Shaping a minibinder against an anti-sigma factor antagonist

A serine near the start of a helix was the landmark of this site on an anti-sigma factor antagonist, with a hydrophobic patch beside it and charged residues around the rim. Everything said here about structures and binding came from computational prediction, with nothing measured.

The target sequence: MAETEGAAVPERLLITRTTTGDGVSLVVLAGEVDLDGSGRLREVLLASVESAPGTVVDFGEVGFLDSSGINVLISAHRAAESRGVWFRLAAPRDAVERVLRLVGVDALIPCYPSVERALTA

The starting minibinder, 73 residues long: SLSEEEFRRFLYSFFRFFGEEFIEIFYKRYIEVTGVEMSLEEFIEFISSLSPEERAEFLEELYEKYERRVRRQ

Backbone model:
């Protein structure tokens, strides 16, 4: 397990959190949501749920989502329920949307075709 | 296509990490899609008995059944 300084391993998941004018947290994801990135994502989503009246997770640039990422989404959803705030998914690409539908997350967590729709739902 | 390759990659890696709540949600969708009479305990035992290759096959078959159901709409 040697790591090369001259050829850094790219981050597989980039996470950007911003706040809308209404105080809603917008968490933008890019890349792949797997075990390596799930811990960071969990921390960001739980912090968002704790500090905002609503959270939108933007999947528009996510190419891969596995069960570890799904567990994080479920945890964040439950935390939002316990605090009385909302938690919504937005803009999943075809592969991610299929995963969410296949496993049944779409019946648990509201998912919208765009960030705009998620924000105005 | 690229979208199809991403979905197939998910199928092969799907069960690397399990949570109890995740398995319950997935179980409900499985029963909904297939109509099979099976308890949650039986489902967990079934899934746990599958090799990685068998899990991929299982998910492909489940996805095809789901697609036929959605295509009707």

The binder laid helix 1 against target F64, R98 and V99, a loop against that serine, S67, helix 2 across target I74 and V103, and helix 4 beside target L102. Each candidate was made from the parent sequence, the best design up to that point, and compared with it. Swaps always refer to the binder, and the residues they contact belong to the target.

1. F26W+R29P changed helix 2. F26 had rested on target V103, while R29 had hydrogen-bonded to the R101 backbone, lain against V103 and G104, and formed a salt bridge with D106. The candidate was predicted to bind more weakly. It could not be placed reliably on the target. Proline cannot replace arginine's polar contacts and strains helices, but the bulkier tryptophan may also have contributed.

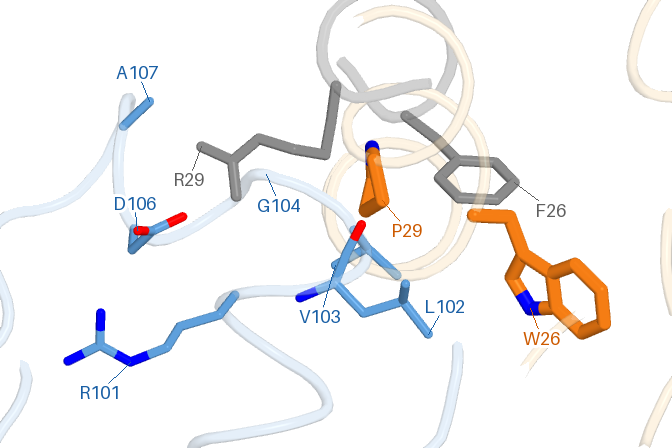
F26W+R29P overlaid on the earlier pose near target R101, V103 and D106, with old side chains gray, new ones orange and target residues blue. Throughout, dashed lines are the polar contacts of just the one model drawn; the description keeps to bonds found in a majority of the models.

2. R29T changed only that arginine, the partner of target R101 and D106. The predicted effect was negative, again without a trustworthy pose. A short, neutral threonine presumably could not reach the backbone or pair with the aspartate.

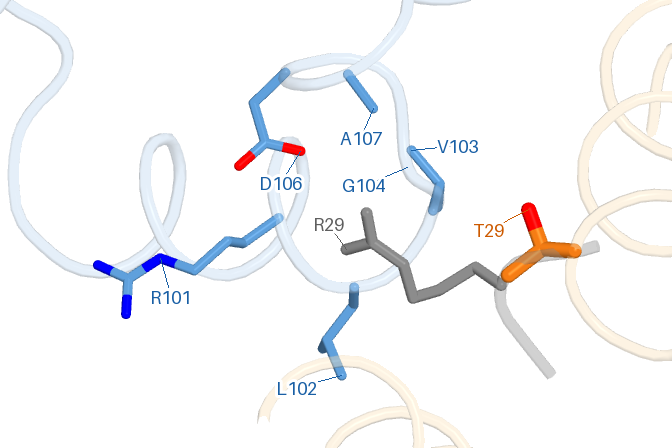
R29T beside target R101, G104 and D106.

3. F17H+F18M altered the loop, where F17 had made a backbone hydrogen bond to target S67 and leaned on S68, and F18 had grazed N71. This pair was computed to be favorable and became the parent sequence. H17 made a backbone hydrogen bond to N71 instead, and M18 brushed S67 and N71. Shedding large greasy rings may have suited this polar stretch, though neither swap was tested alone.

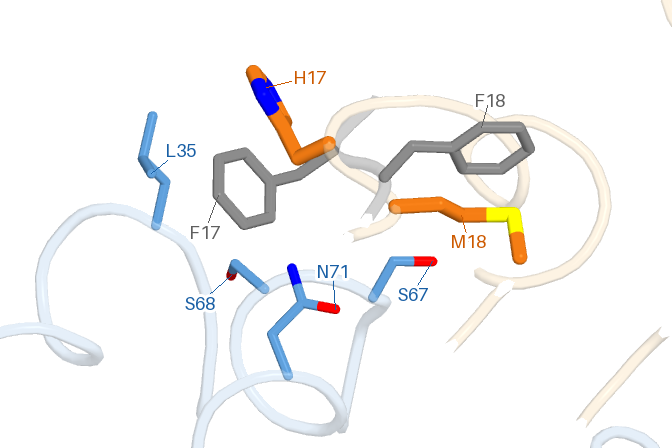
F17H+F18M near target S67, S68 and N71.

4. F7M replaced a helix 1 ring that lay against target R98, V99 and L102. Binding was predicted to be weaker, and no dependable pose emerged. Flexible methionine probably covered that patch less well than a broad, rigid ring.

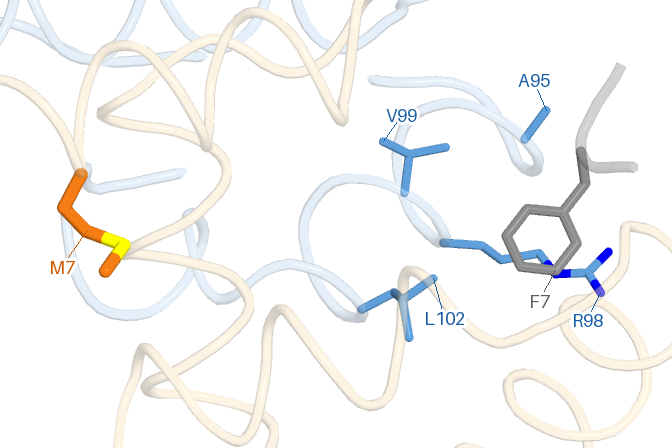
F7M overlaid on the earlier pose, with target R98, V99 and L102.

5. F14L+R16E returned to the loop. F14 had touched target V103 and made a backbone hydrogen bond to S67, which R16 only skimmed. The candidate was predicted to bind much more tightly, and both swaps were carried forward. L14 kept the same contacts, and E16 had no lasting partner. Leucine may have fitted more comfortably, but the contacts did not explain the gain or say which swap produced it.

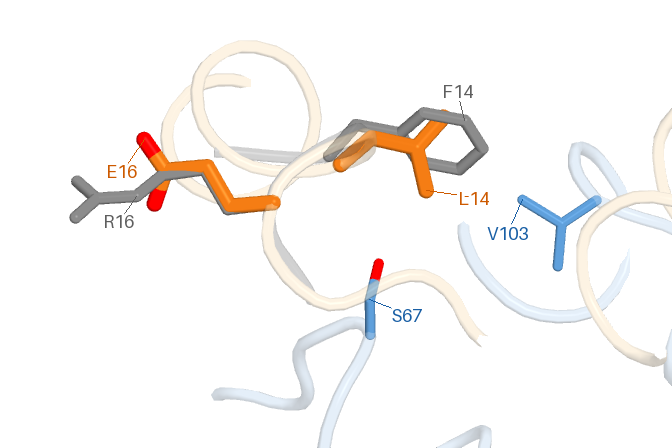
F14L+R16E with target S67 and V103.

6. E6Q neutralized a helix 1 glutamate that had sat against target G63. The predicted effect was positive, and Q6 joined the parent sequence. It made only glancing contact with E32, G63, F64 and A95. Removing a negative charge near target E32 plausibly eased repulsion while preserving the side chain's size and polarity.

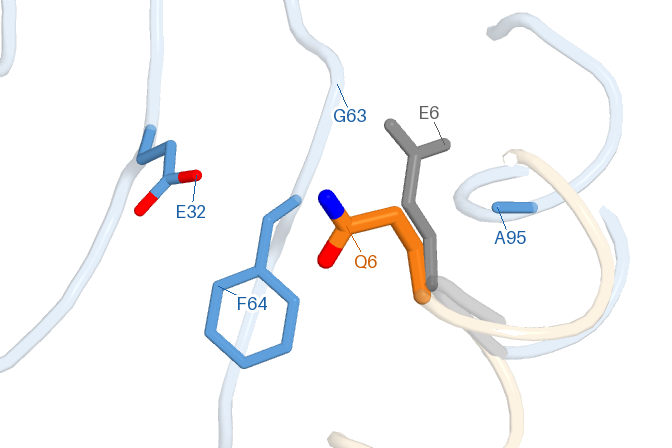
E6Q among target E32, G63, F64 and A95.

7. I25L rearranged a helix 2 side chain nestled against target I74, G104 and L108. This swap was computed to be strongly unfavorable. Leucine retained G104 and L108 but traded I74 for V105. Shape apparently mattered here, with isoleucine's branch close to the backbone better placed to meet I74.

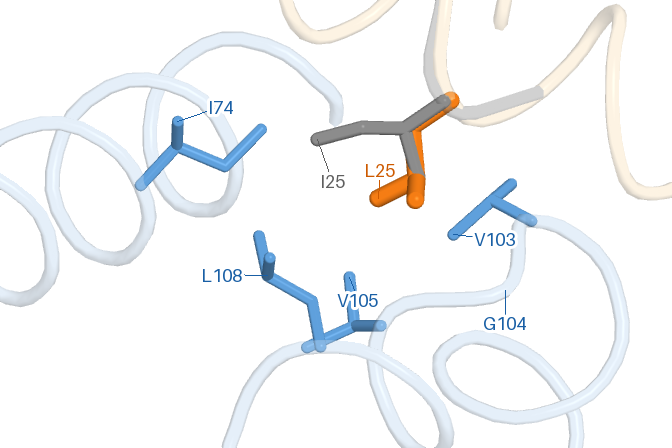
I25L among target I74, G104, V105 and L108.

8. E5R+S13R put arginines into helix 1, where E5 had no consistent partner and S13 lightly touched target D66 and S67. Much weaker binding was predicted. R5 stayed free, R13 settled against target F64, and binder F7 lost target L102, despite new contacts elsewhere. The long R13 may have shifted the helix, although this pair could not establish that.

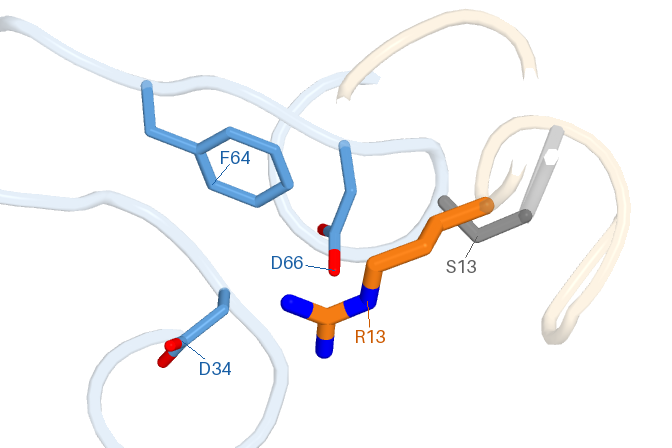
S13R near target D34, F64 and D66.

9. E4D+S13R combined the same replacement of the serine near target D66 with a shortening of E4, which had formed a salt bridge with R98. The predicted effect was strongly negative. D4 kept its bridge, while R13 took up target E32 and F64, both of which binder R9 lost. The new salt bridge thus seemed to come at an existing one's expense.

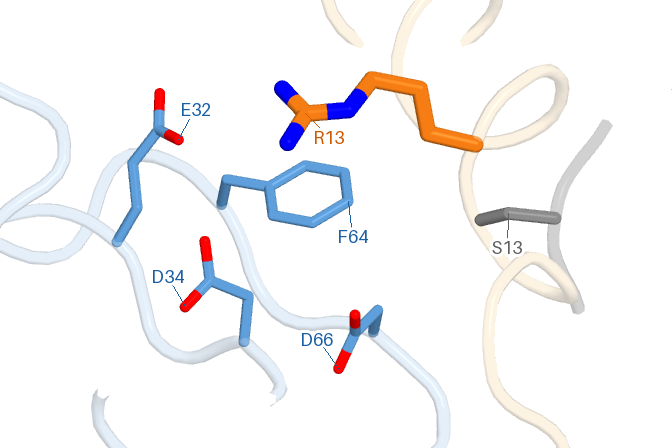
S13R with target E32, F64 and D66.

10. L59A+E60L altered helix 4, where L59 had just reached target L102 and E60 had no regular contact. The candidate was predicted to bind far more weakly. Both positions engaged the target much as before, and binder F26 and Y63 even gained contacts. The interface offered no clear explanation; losing leucine might have loosened the binder's own core.

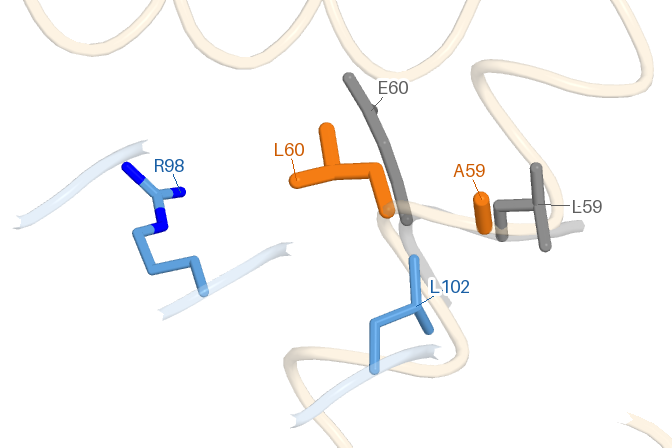
L59A+E60L near target R98 and L102.

11. G19P replaced a loop glycine whose backbone had hydrogen-bonded to target N71. It was computed to be highly unfavorable. Proline still touched N71, but the hydrogen bond was gone. Having no backbone NH and little freedom to turn, proline probably could not do glycine's job.

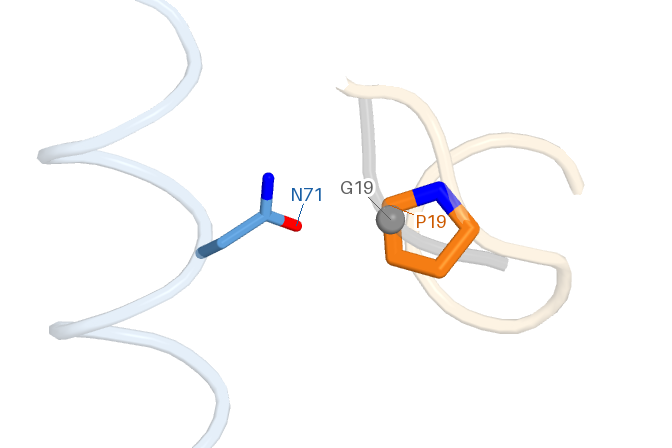
G19P beside target N71.

12. F22A removed a helix 2 ring that had covered target S67, I70, I74 and V103. Predicted binding was essentially unchanged, so the parent sequence kept F22. Alanine made only faint contacts, but binder M18 gained target V103, and binder F26 gained L102 and a backbone hydrogen bond with V103. These neighbors may have compensated for the missing ring.

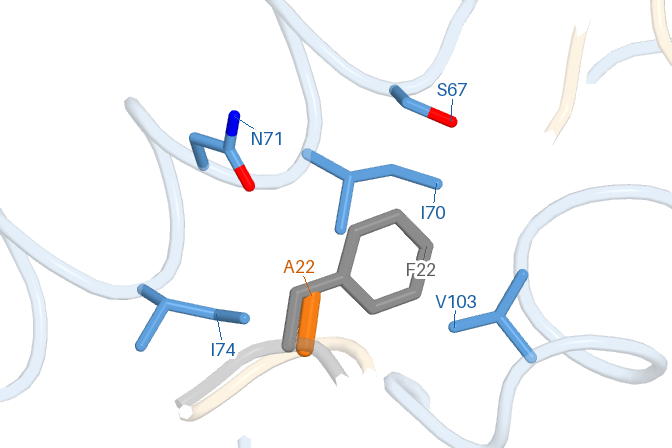
F22A facing target S67, I70, I74 and V103.

13. S13R was now made alone, at the serine that skirted target D66 and S67. The binder was predicted to hold much more weakly. R13 lay against target F64, while binder R9 lost E32 and F64 and binder F7 lost L102. This swap was therefore sufficient for a large predicted loss, probably by crowding helix 1, which also fitted candidates 8 and 9.

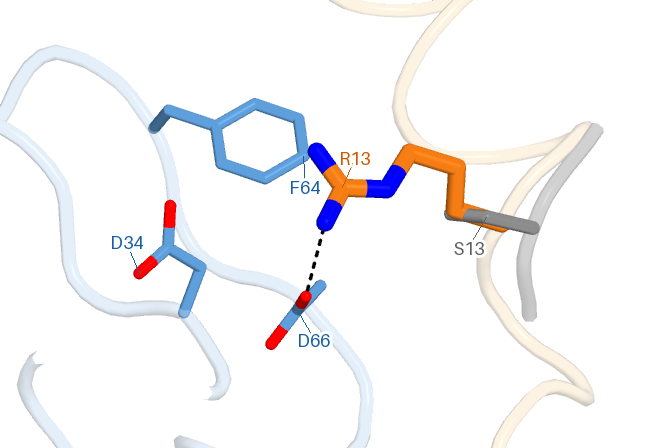
S13R alone, near target D34, F64 and D66.

14. L11V+R29Y changed a helix 1 leucine at the fringe of target L102, along with the arginine that linked R101 and D106. The predicted effect was severely negative, with no reliable pose to inspect. Tyrosine lacked the charge for the salt bridge, consistent with the earlier swaps there, but valine's share remained unknown.

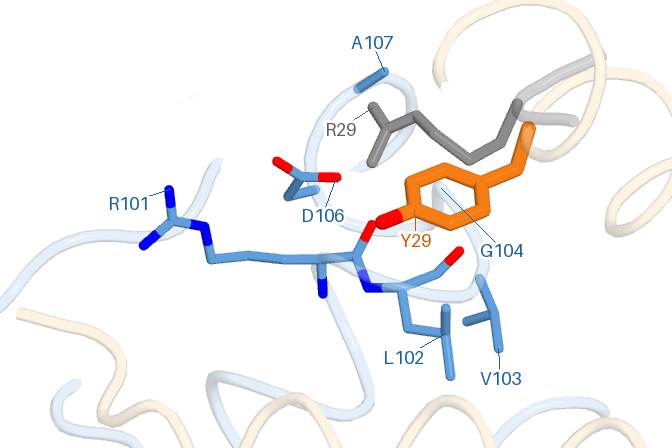
R29Y overlaid on the earlier pose, with target R101, V103 and D106.

15. F10H+R29K replaced a helix 1 ring touching target D66, I70, V99 and V103, and exchanged the arginine bridging to D106 for lysine. Together they were computed to be unfavorable. H10 kept V99, moved toward F64 and hydrogen-bonded to the L65 backbone, giving up I70 and V103. K29 still touched V103 and G104 but lost both the hydrogen bond and the salt bridge. Either the reduced hydrophobic cover or the missing arginine head could have been responsible.

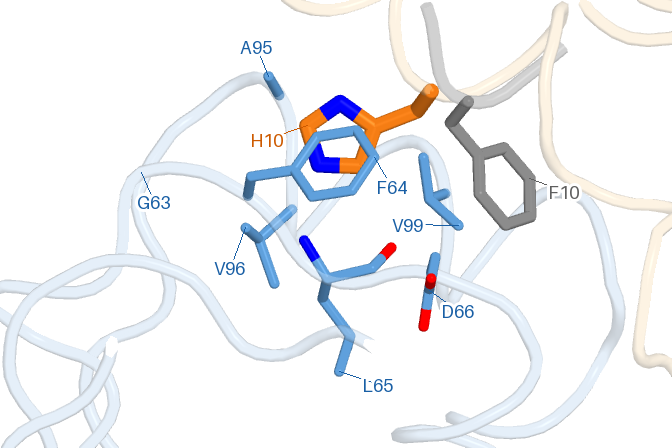
F10H among target F64, L65, D66 and V99.

16. Q6F put a ring where glutamine had lightly met target E32, G63, F64 and A95. The candidate was predicted to bind more weakly. F6 pressed against F64, A95 and V99, and binder S13 gained hydrogen bonds to target S67. However, binder E4 lost its salt bridge to R98, and binder F7 lost R98 and L102. The added bulk seemed to move helix 1 off its existing supports.

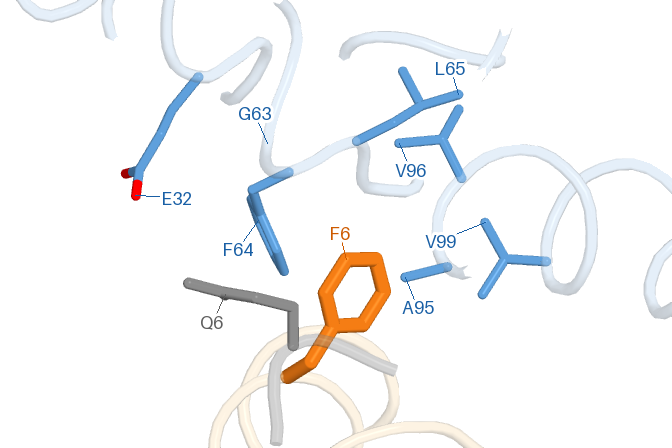
Q6F against target F64, A95 and V99.

17. H17Y+Y63F changed the loop histidine, whose backbone bonded to target N71, and a helix 4 tyrosine resting on R98 and L102. A large negative effect was predicted. Y17 kept the bond and added L35, S67 and S68, while F63 kept tyrosine's contacts. The contacts did not account for this; either a larger loop ring or the lost hydroxyl might have mattered.

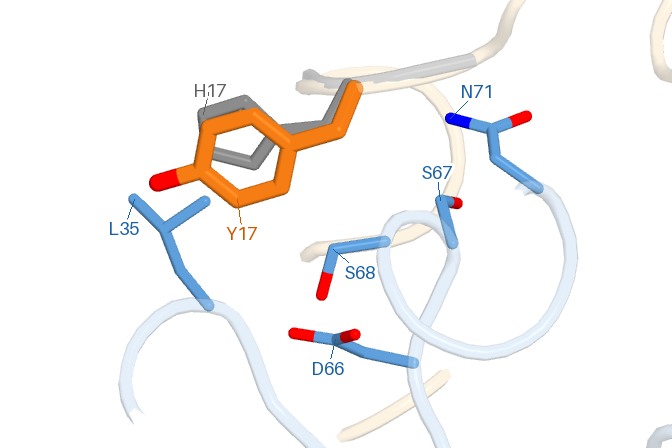
H17Y near target L35, S67, S68 and N71.

The best design overall was candidate 6, carrying E6Q+F14L+R16E+F17H+F18M. It was predicted to bind much more tightly than the starting design, with a confidently modelled interface.

Its sequence: SLSEEQFRRFLYSLFEHMGEEFIEIFYKRYIEVTGVEMSLEEFIEFISSLSPEERAEFLEELYEKYERRVRRQ

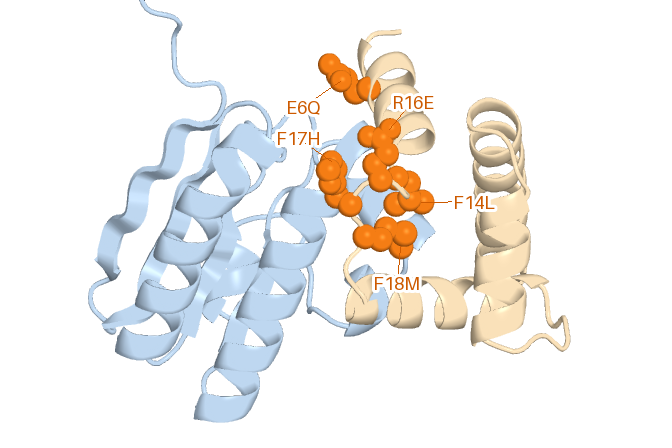
The final complex, with the target pale blue, the binder pale orange and side chains changed from the start as orange spheres.

For this target, the predictions favored a closely fitted hydrophobic center. That meant binder F7 over target R98, V99 and L102, and isoleucine at binder position 25 against target I74 and L108. Binder F10, L14 and F26 covered target V103, although their individual contributions were not isolated, and the ring of binder F22 appeared dispensable.

Around that center, the predictions favored arginine at binder position 29, reaching target D106 and the R101 backbone, and a loop with L14, H17 and G19 whose backbone bonded to target S67 and N71. Binder position 6 did best with neutral, polar glutamine and position 13 with small serine, leaving the salt bridges from binder E4 and R9 to target R98 and E32 intact. The changes to avoid were proline at binder position 19, any of the tested replacements for R29, and bulk at positions 6 or 13, where new contacts displaced established ones.